Design review of a nanobody against a DUF3788 protein

The target was a DUF3788 domain-containing protein from Bacillota. Its site was a largely helical surface bordered by strands, with hydrophobic patches lying among charged side chains.

Target sequence: MYERMLDKKTEPLFDEMISYCGDAGKLWLELDGYLKDELKMKGCIRFPYGNKYGWSMKYSLKSKHICDVFAENGAFMALIRISNDAINSIYNGLSDYAKAVWNNKYPCGSGGWLNYRVTCKEQLQDLMKIIETKANY

Starting nanobody: EVQLVESGGGLVQPGGSLTLSCAASGFKFSSDSMAWYRQAPGKKRELVAFILFNGNADYMDSVKGRFTISRDNAKNSVYLQMNSLRAEDTAVYYCAAINNITFEWSWGQGTLVTVSS

The predicted pose of the binder on its target:
Amino acid sequence: MYERMLDKKTEPLFDEMISYCGDAGKLWLELDGYLKDELKMKGCIRFPYGNKYGWSMKYSLKSKHICDVFAENGAFMALIRISNDAINSIYNGLSDYAKAVWNNKYPCGSGGWLNYRVTCKEQLQDLMKIIETKANY
Amino acid sequence: EVQLVESGGGLVQPGGSLTLSCAASGFKFSSDSMAWYRQAPGKKRELVAFILFNGNADYMDSVKGRFTISRDNAKNSVYLQMNSLRAEDTAVYYCAAINNITFEWSWGQGTLVTVSS
């Protein structure tokens, strides 16, 4: 479960990444549309961190890297670096799931790296808040 | 270059049916995924249904079992059959295309569906 697309020689189409996610694919389409249409981000498919991570859609706003979203079997996972100050501004409104992801972050500077898996709408809604907060920060 | 034109919206009573159509033009390559979104007054635009290039379709829970998305690649058209319509289905419905090469979304102008007694 949550197997990633790890074959660097076989670049997927976005449709293939969405299909790979199963029921979570519709949640990724909602996220992708929100990030591009509302937040004016650009996306590109890449293989950023080797065979341990796999193929992702990289989201950026102008020259600012926002996150990578990795296709997983039955889910997708956003890899996001975000500061303590940014998360603290929204922390009390986050679900217990999102708080737990933040509390288990890989610490880095004055913040850390989140590995945020989405399998349901509530998890998606909190992810959108986190990404928007980073984009505006 | 991509143009999406929706049609088929209108006023319908609760429990009624409508078929929305979306005609696409300007496609050099017809392998895009297609989707229907809707936006009710004062609400954010939300996904309703999508259909991938390979024909695989899925629906948000609020419409599953009542709505059917289909595509006719020979006519560059996508359709949304809406049955058992409810007041909460009232919205402007937008056709969208997602390009599998550029990852860009293209949007139509929308067609209004009103479900009211």

All structures were modelled, so every effect on binding is a prediction and not a measurement. Numbering runs sequentially along each chain, without an antibody scheme. Edited residues always belong to the binder.

At the start, the binder's CDR2 lay against target Asp15, Ile18, Lys26 and Leu29. Its CDR3 reached target Phe14 and Asp15, the helix around Gly33, and strand residues Cys44, Ile45 and Met57.

1. Asp58 to Asn, Asn100 to Leu and Trp105 to Thr were together predicted to be very unfavorable for binding. The original residues had supplied a salt bridge to target Lys26, hydrogen bonds to target Phe14 and Asp15, and packing on the helix around target Gly33. The mutant could not be placed reliably, and no single edit could be blamed.

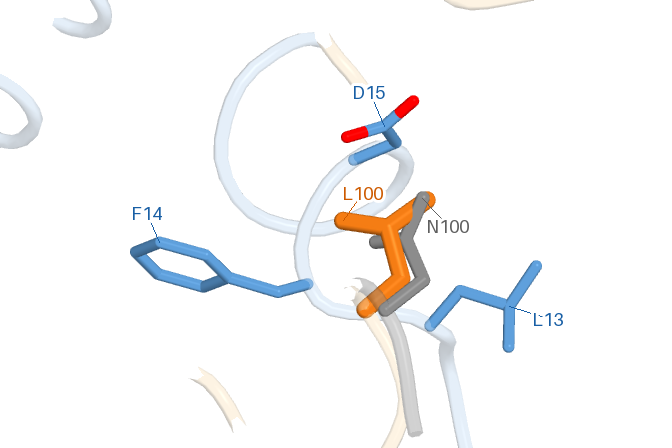
Asn100 to Leu laid onto the earlier pose, with the old side chain gray, the new one orange, and target Leu13, Phe14 and Asp15 blue. Dashes in these pictures mark polar contacts in a single prediction; the description keeps to bonds found in a majority of the models.

2. With Phe53 to Arg, the binder outperformed the running best in prediction. This CDR2 position had offered only a backbone hydrogen bond to target Asp15, whereas Arg packed against Asp15 and formed salt bridges with it and Glu16. A polar side chain probably suited this acidic edge better than a phenyl ring. The edit was kept.

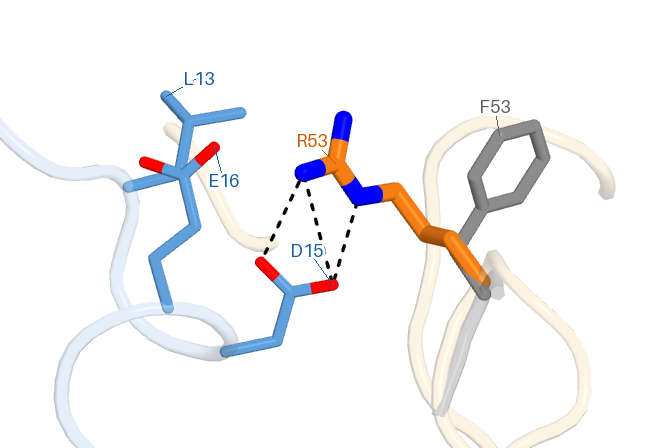
Phe53 to Arg beside target Leu13, Asp15 and Glu16.

3. Tyr59 to Asn made no appreciable difference to predicted complex formation. Either residue at this CDR2 position only grazed target Lys26, which probably left little to gain or lose. Binder Asp61 gained a salt bridge to that lysine while some packing elsewhere lapsed. Tyr59 stayed.

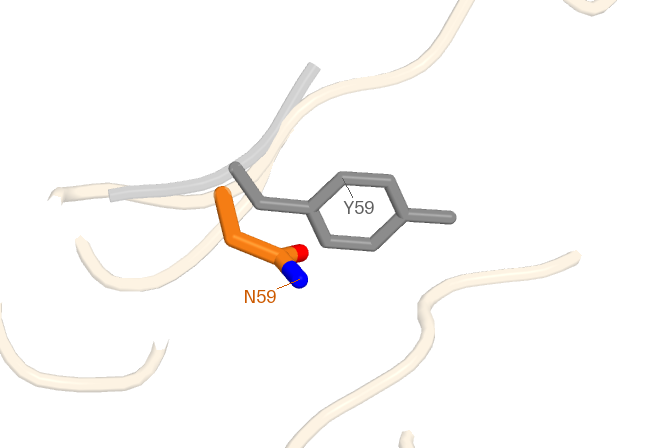
Tyr59 to Asn, with no target residue near enough to draw.

4. Phe50 to Met, Leu52 to Asn and Asn100 to Pro strongly disfavored modelled binding. The CDR2 pair had covered target Asp15, Ile18, Lys26 and Leu29, but in a different pose they met target Ala100 and Asn103. Binder Pro100 found no stable partner. Reduced hydrophobic packing or proline's constraint on CDR3 may have contributed, and none of the edits was kept.

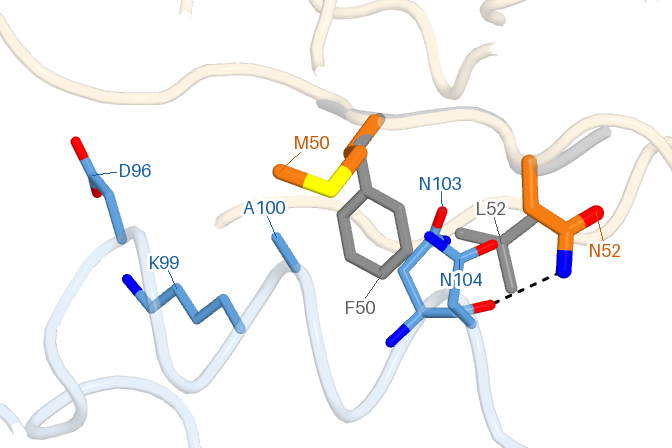
Phe50 to Met and Leu52 to Asn near target Lys99, Ala100 and Asn103, with the old binder laid onto the new pose.

5. With Phe103 to Leu, interaction with the target was predicted to be favored. Both residues at this CDR3 position sat against target Phe14, Cys44, Ile45 and Met57 and made a backbone hydrogen bond to Lys36. The unchanged contacts did not explain the gain, though the smaller Leu may have fitted the hydrophobic pocket more easily. It joined Arg53 in the running best.

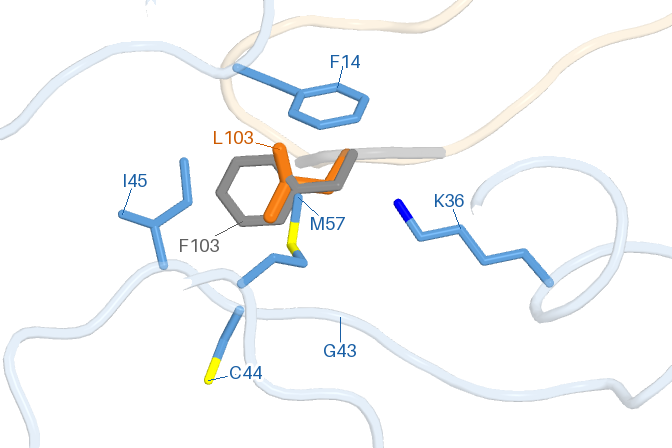
Phe103 to Leu among target Phe14, Lys36, Cys44, Ile45 and Met57.

6. For Ile98 to Phe, predicted affinity was similar to that of the running best. Either CDR3 side chain rested on target Phe14. Binder Ser33 regained a hydrogen bond to target Asp15, while binder Leu103 lost touch with target Phe14. The ring offered no evident advantage, and Ile98 stayed.

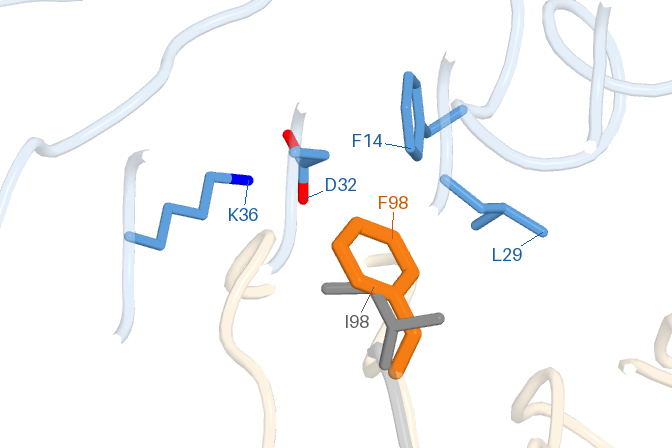
Ile98 to Phe near target Phe14, Leu29, Asp32 and Lys36.

7. Arg53 to Lys was neutral for predicted binding. The salt bridges to target Asp15 and Glu16 gave way to a backbone hydrogen bond to Asp15, which also bonded to binder Ser33. The bridges therefore appeared replaceable, although Arg was retained.

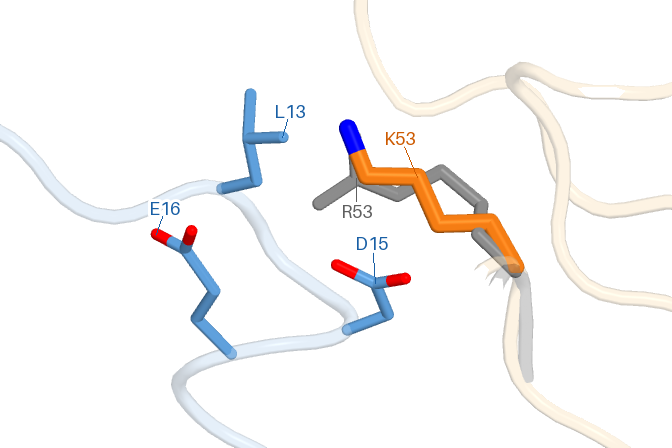
Arg53 to Lys beside target Leu13, Asp15 and Glu16.

8. With Leu103 to Lys, the binder was computed to underperform the running best. Lys still reached target Phe14, Ile45 and Met57 but lost Cys44. Its carbon chain could partly imitate Leu, but a charge was probably costly in these hydrophobic surroundings.

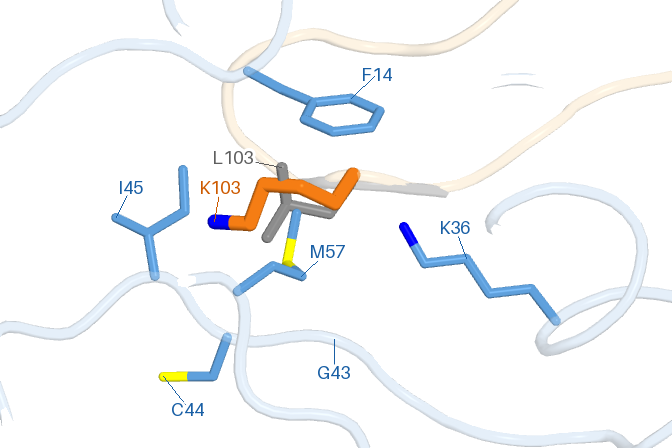
Leu103 to Lys among target Phe14, Cys44, Ile45 and Met57.

9. Leu103 to Ser brought a loss in predicted complex formation. Ser added a hydrogen bond to target Lys36 but gave up Cys44 and Ile45. The polar contact apparently could not compensate for an underfilled pocket.

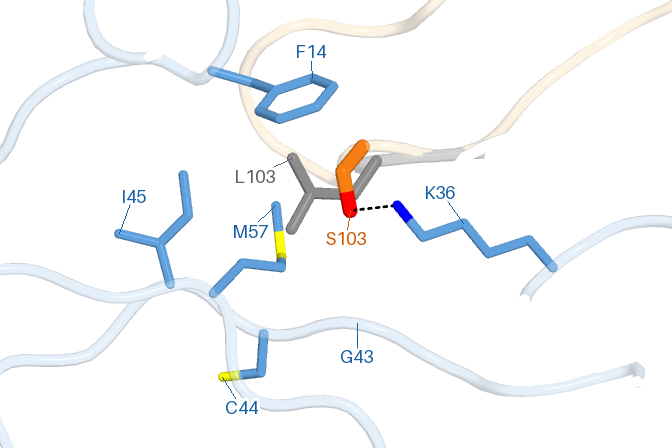
Leu103 to Ser among target Phe14, Lys36, Cys44, Ile45 and Met57.

10. Leu103 to Ile disfavored modelled binding. Ile kept Leu's contacts except that with target Cys44. Since the two are equally large and branch at different carbons, shape seemed to matter as well as hydrophobicity. Leu103 remained in the running best.

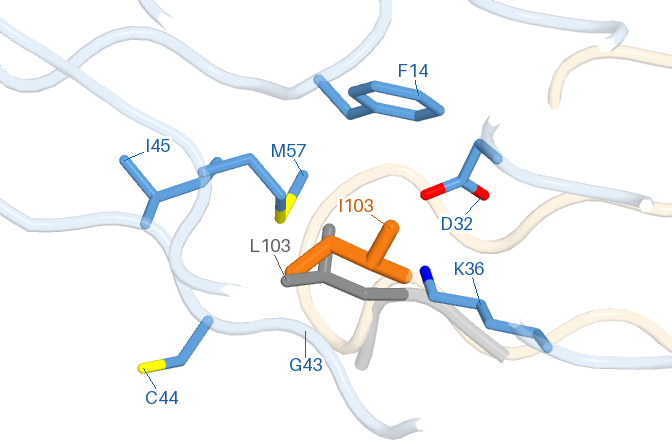
Leu103 to Ile among target Phe14, Cys44, Ile45 and Met57.

11. With Arg53 to Thr, the predicted interaction was essentially unaffected. Thr replaced the salt bridges with backbone and side-chain hydrogen bonds to target Asp15. This suggested that the earlier gain over Phe owed more to polarity than to positive charge. Arg53 stayed.

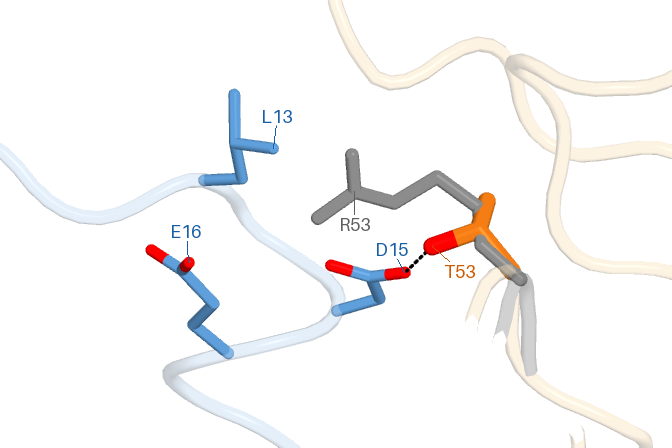
Arg53 to Thr beside target Leu13, Asp15 and Glu16.

12. For Ser33 to Ile, Phe50 to Leu and Ile98 to Phe together, predicted affinity was higher than that of the running best. In CDR1, Ser had scarcely reached target Asp15, whereas Ile packed against Phe14, Asp15 and Leu29. Binder Leu50 kept target Lys26 and Leu29 but released Ile18, and binder Phe98 still met target Phe14. Better filling of this hydrophobic patch was a plausible cause. Phe98 alone had been neutral, but neither of the other edits was isolated. All three were carried forward.

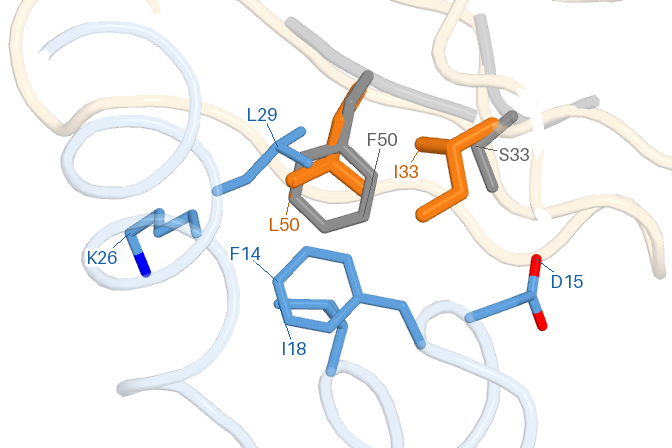
Phe50 to Leu and Ser33 to Ile against target Phe14, Asp15, Ile18, Lys26 and Leu29.

13. Trp105 to Val was neutral for predicted binding. In CDR3, Trp had covered target Leu29, Gly33 and Lys36 and hydrogen-bonded to Asp32, while Val kept only Lys36. New contacts may have compensated, as binder Tyr37 and Phe98 reached target Leu29 and binder Met60 reached target Lys121. Trp was retained.

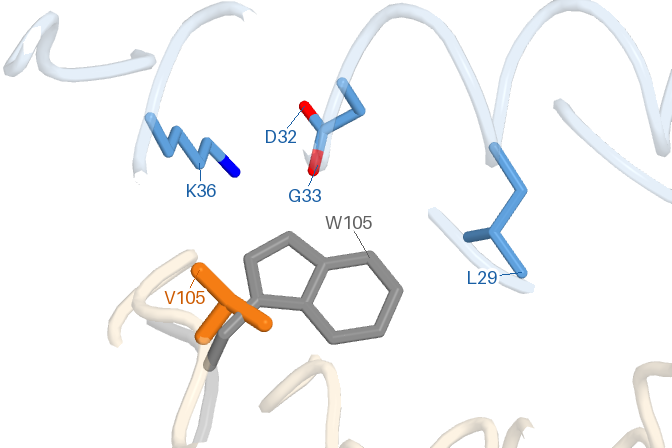
Trp105 to Val beside target Leu29, Asp32, Gly33 and Lys36.

14. With Phe98 to Met, the binder performed like the running best in prediction. Met preserved the packing on target Phe14, consistent with a position that accepted several hydrophobic shapes. Phe98 stayed.

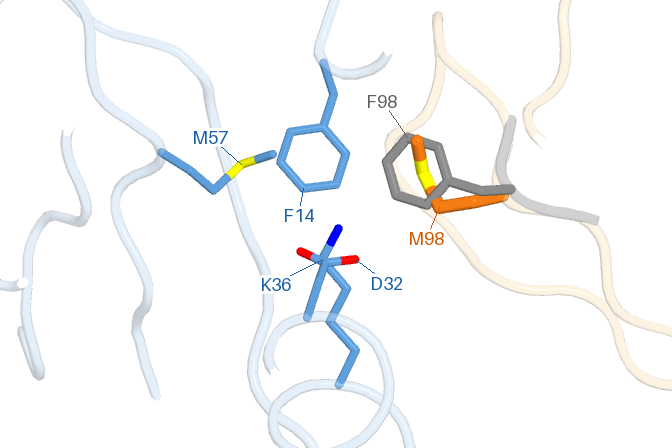
Phe98 to Met near target Phe14, Asp32, Lys36 and Met57.

15. Ile33 to Tyr caused a large loss in predicted complex formation. Tyr kept target Asp15 and Leu29 but exchanged Phe14 for Ile18. Binder Leu52 came away from target Asp15 and Ser19, and binder Glu46 approached the like-charged target Glu30. The ring was probably too bulky and disturbed the seating of CDR2, and the edit was dropped.

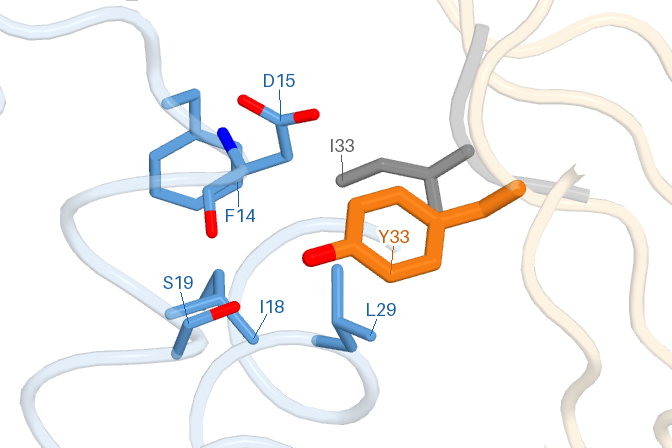
Ile33 to Tyr among target Phe14, Asp15, Ile18, Ser19 and Leu29.

16. Leu52 to Phe disfavored modelled binding. Both residues touched target Asp15, Ile18 and Ser19, but neighboring binder Arg53 lost its hold on Asp15 as binder Asn100 gained contact there. Because position 53 had tolerated other contact patterns, that loss was at best a partial explanation, and the ring may also have crowded CDR2. Leu52 stayed.

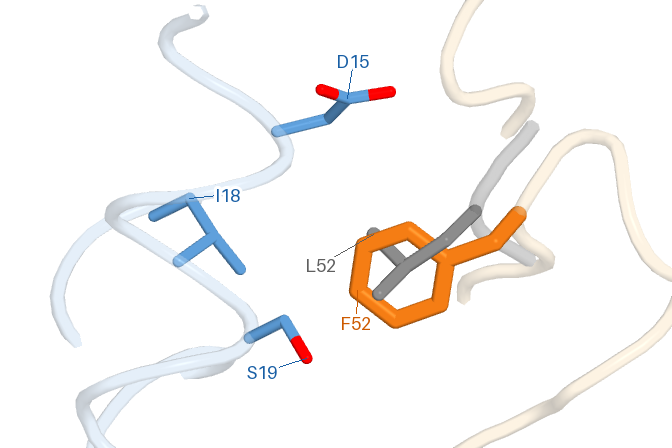
Leu52 to Phe against target Asp15, Ile18 and Ser19.

The best design overall was mutant 12, carrying Ser33 to Ile, Phe50 to Leu, Phe53 to Arg, Ile98 to Phe and Phe103 to Leu. It was predicted to be far better than the start, and its interface was modelled with confidence.

Final nanobody: EVQLVESGGGLVQPGGSLTLSCAASGFKFSSDIMAWYRQAPGKKRELVALILRNGNADYMDSVKGRFTISRDNAKNSVYLQMNSLRAEDTAVYYCAAFNNITLEWSWGQGTLVTVSS

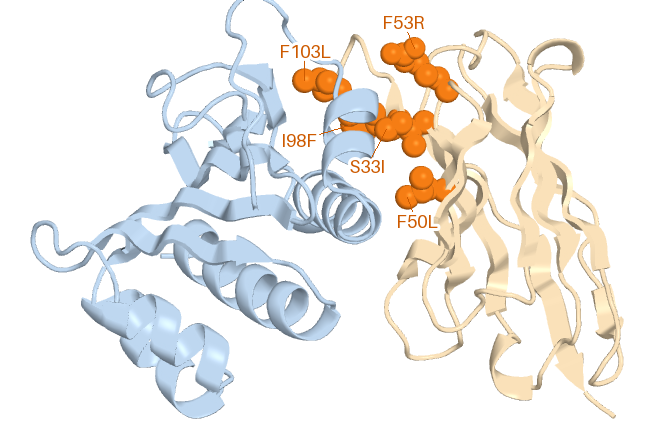
The final complex, with the target pale blue, the binder pale orange and side chains that differ from the start as orange spheres.

The predictions favored medium-sized aliphatic side chains at the core of the interface. Binder position 103 did best with Leu against target Cys44, Ile45 and Met57. Binder Ile33 and Leu50, introduced together with Phe98, covered the patch around target Phe14 and Leu29, with binder Leu52 alongside on target Ile18. At the acidic edge formed by target Asp15 and Glu16, binder position 53 suited a polar residue, with Arg, Lys and Thr comparable. Position 98 accepted Ile, Phe or Met, and 105 accepted Trp or Val.

The predictions argued against Tyr at binder position 33, Phe at 52, 53 or 103, and a charged, small or beta-branched residue at 103. Binder Asp58 and Asn100 were changed only within combinations that fared far worse, so preserving their polar contacts with target Lys26 and Asp15 remained the cautious choice, though neither was tested alone.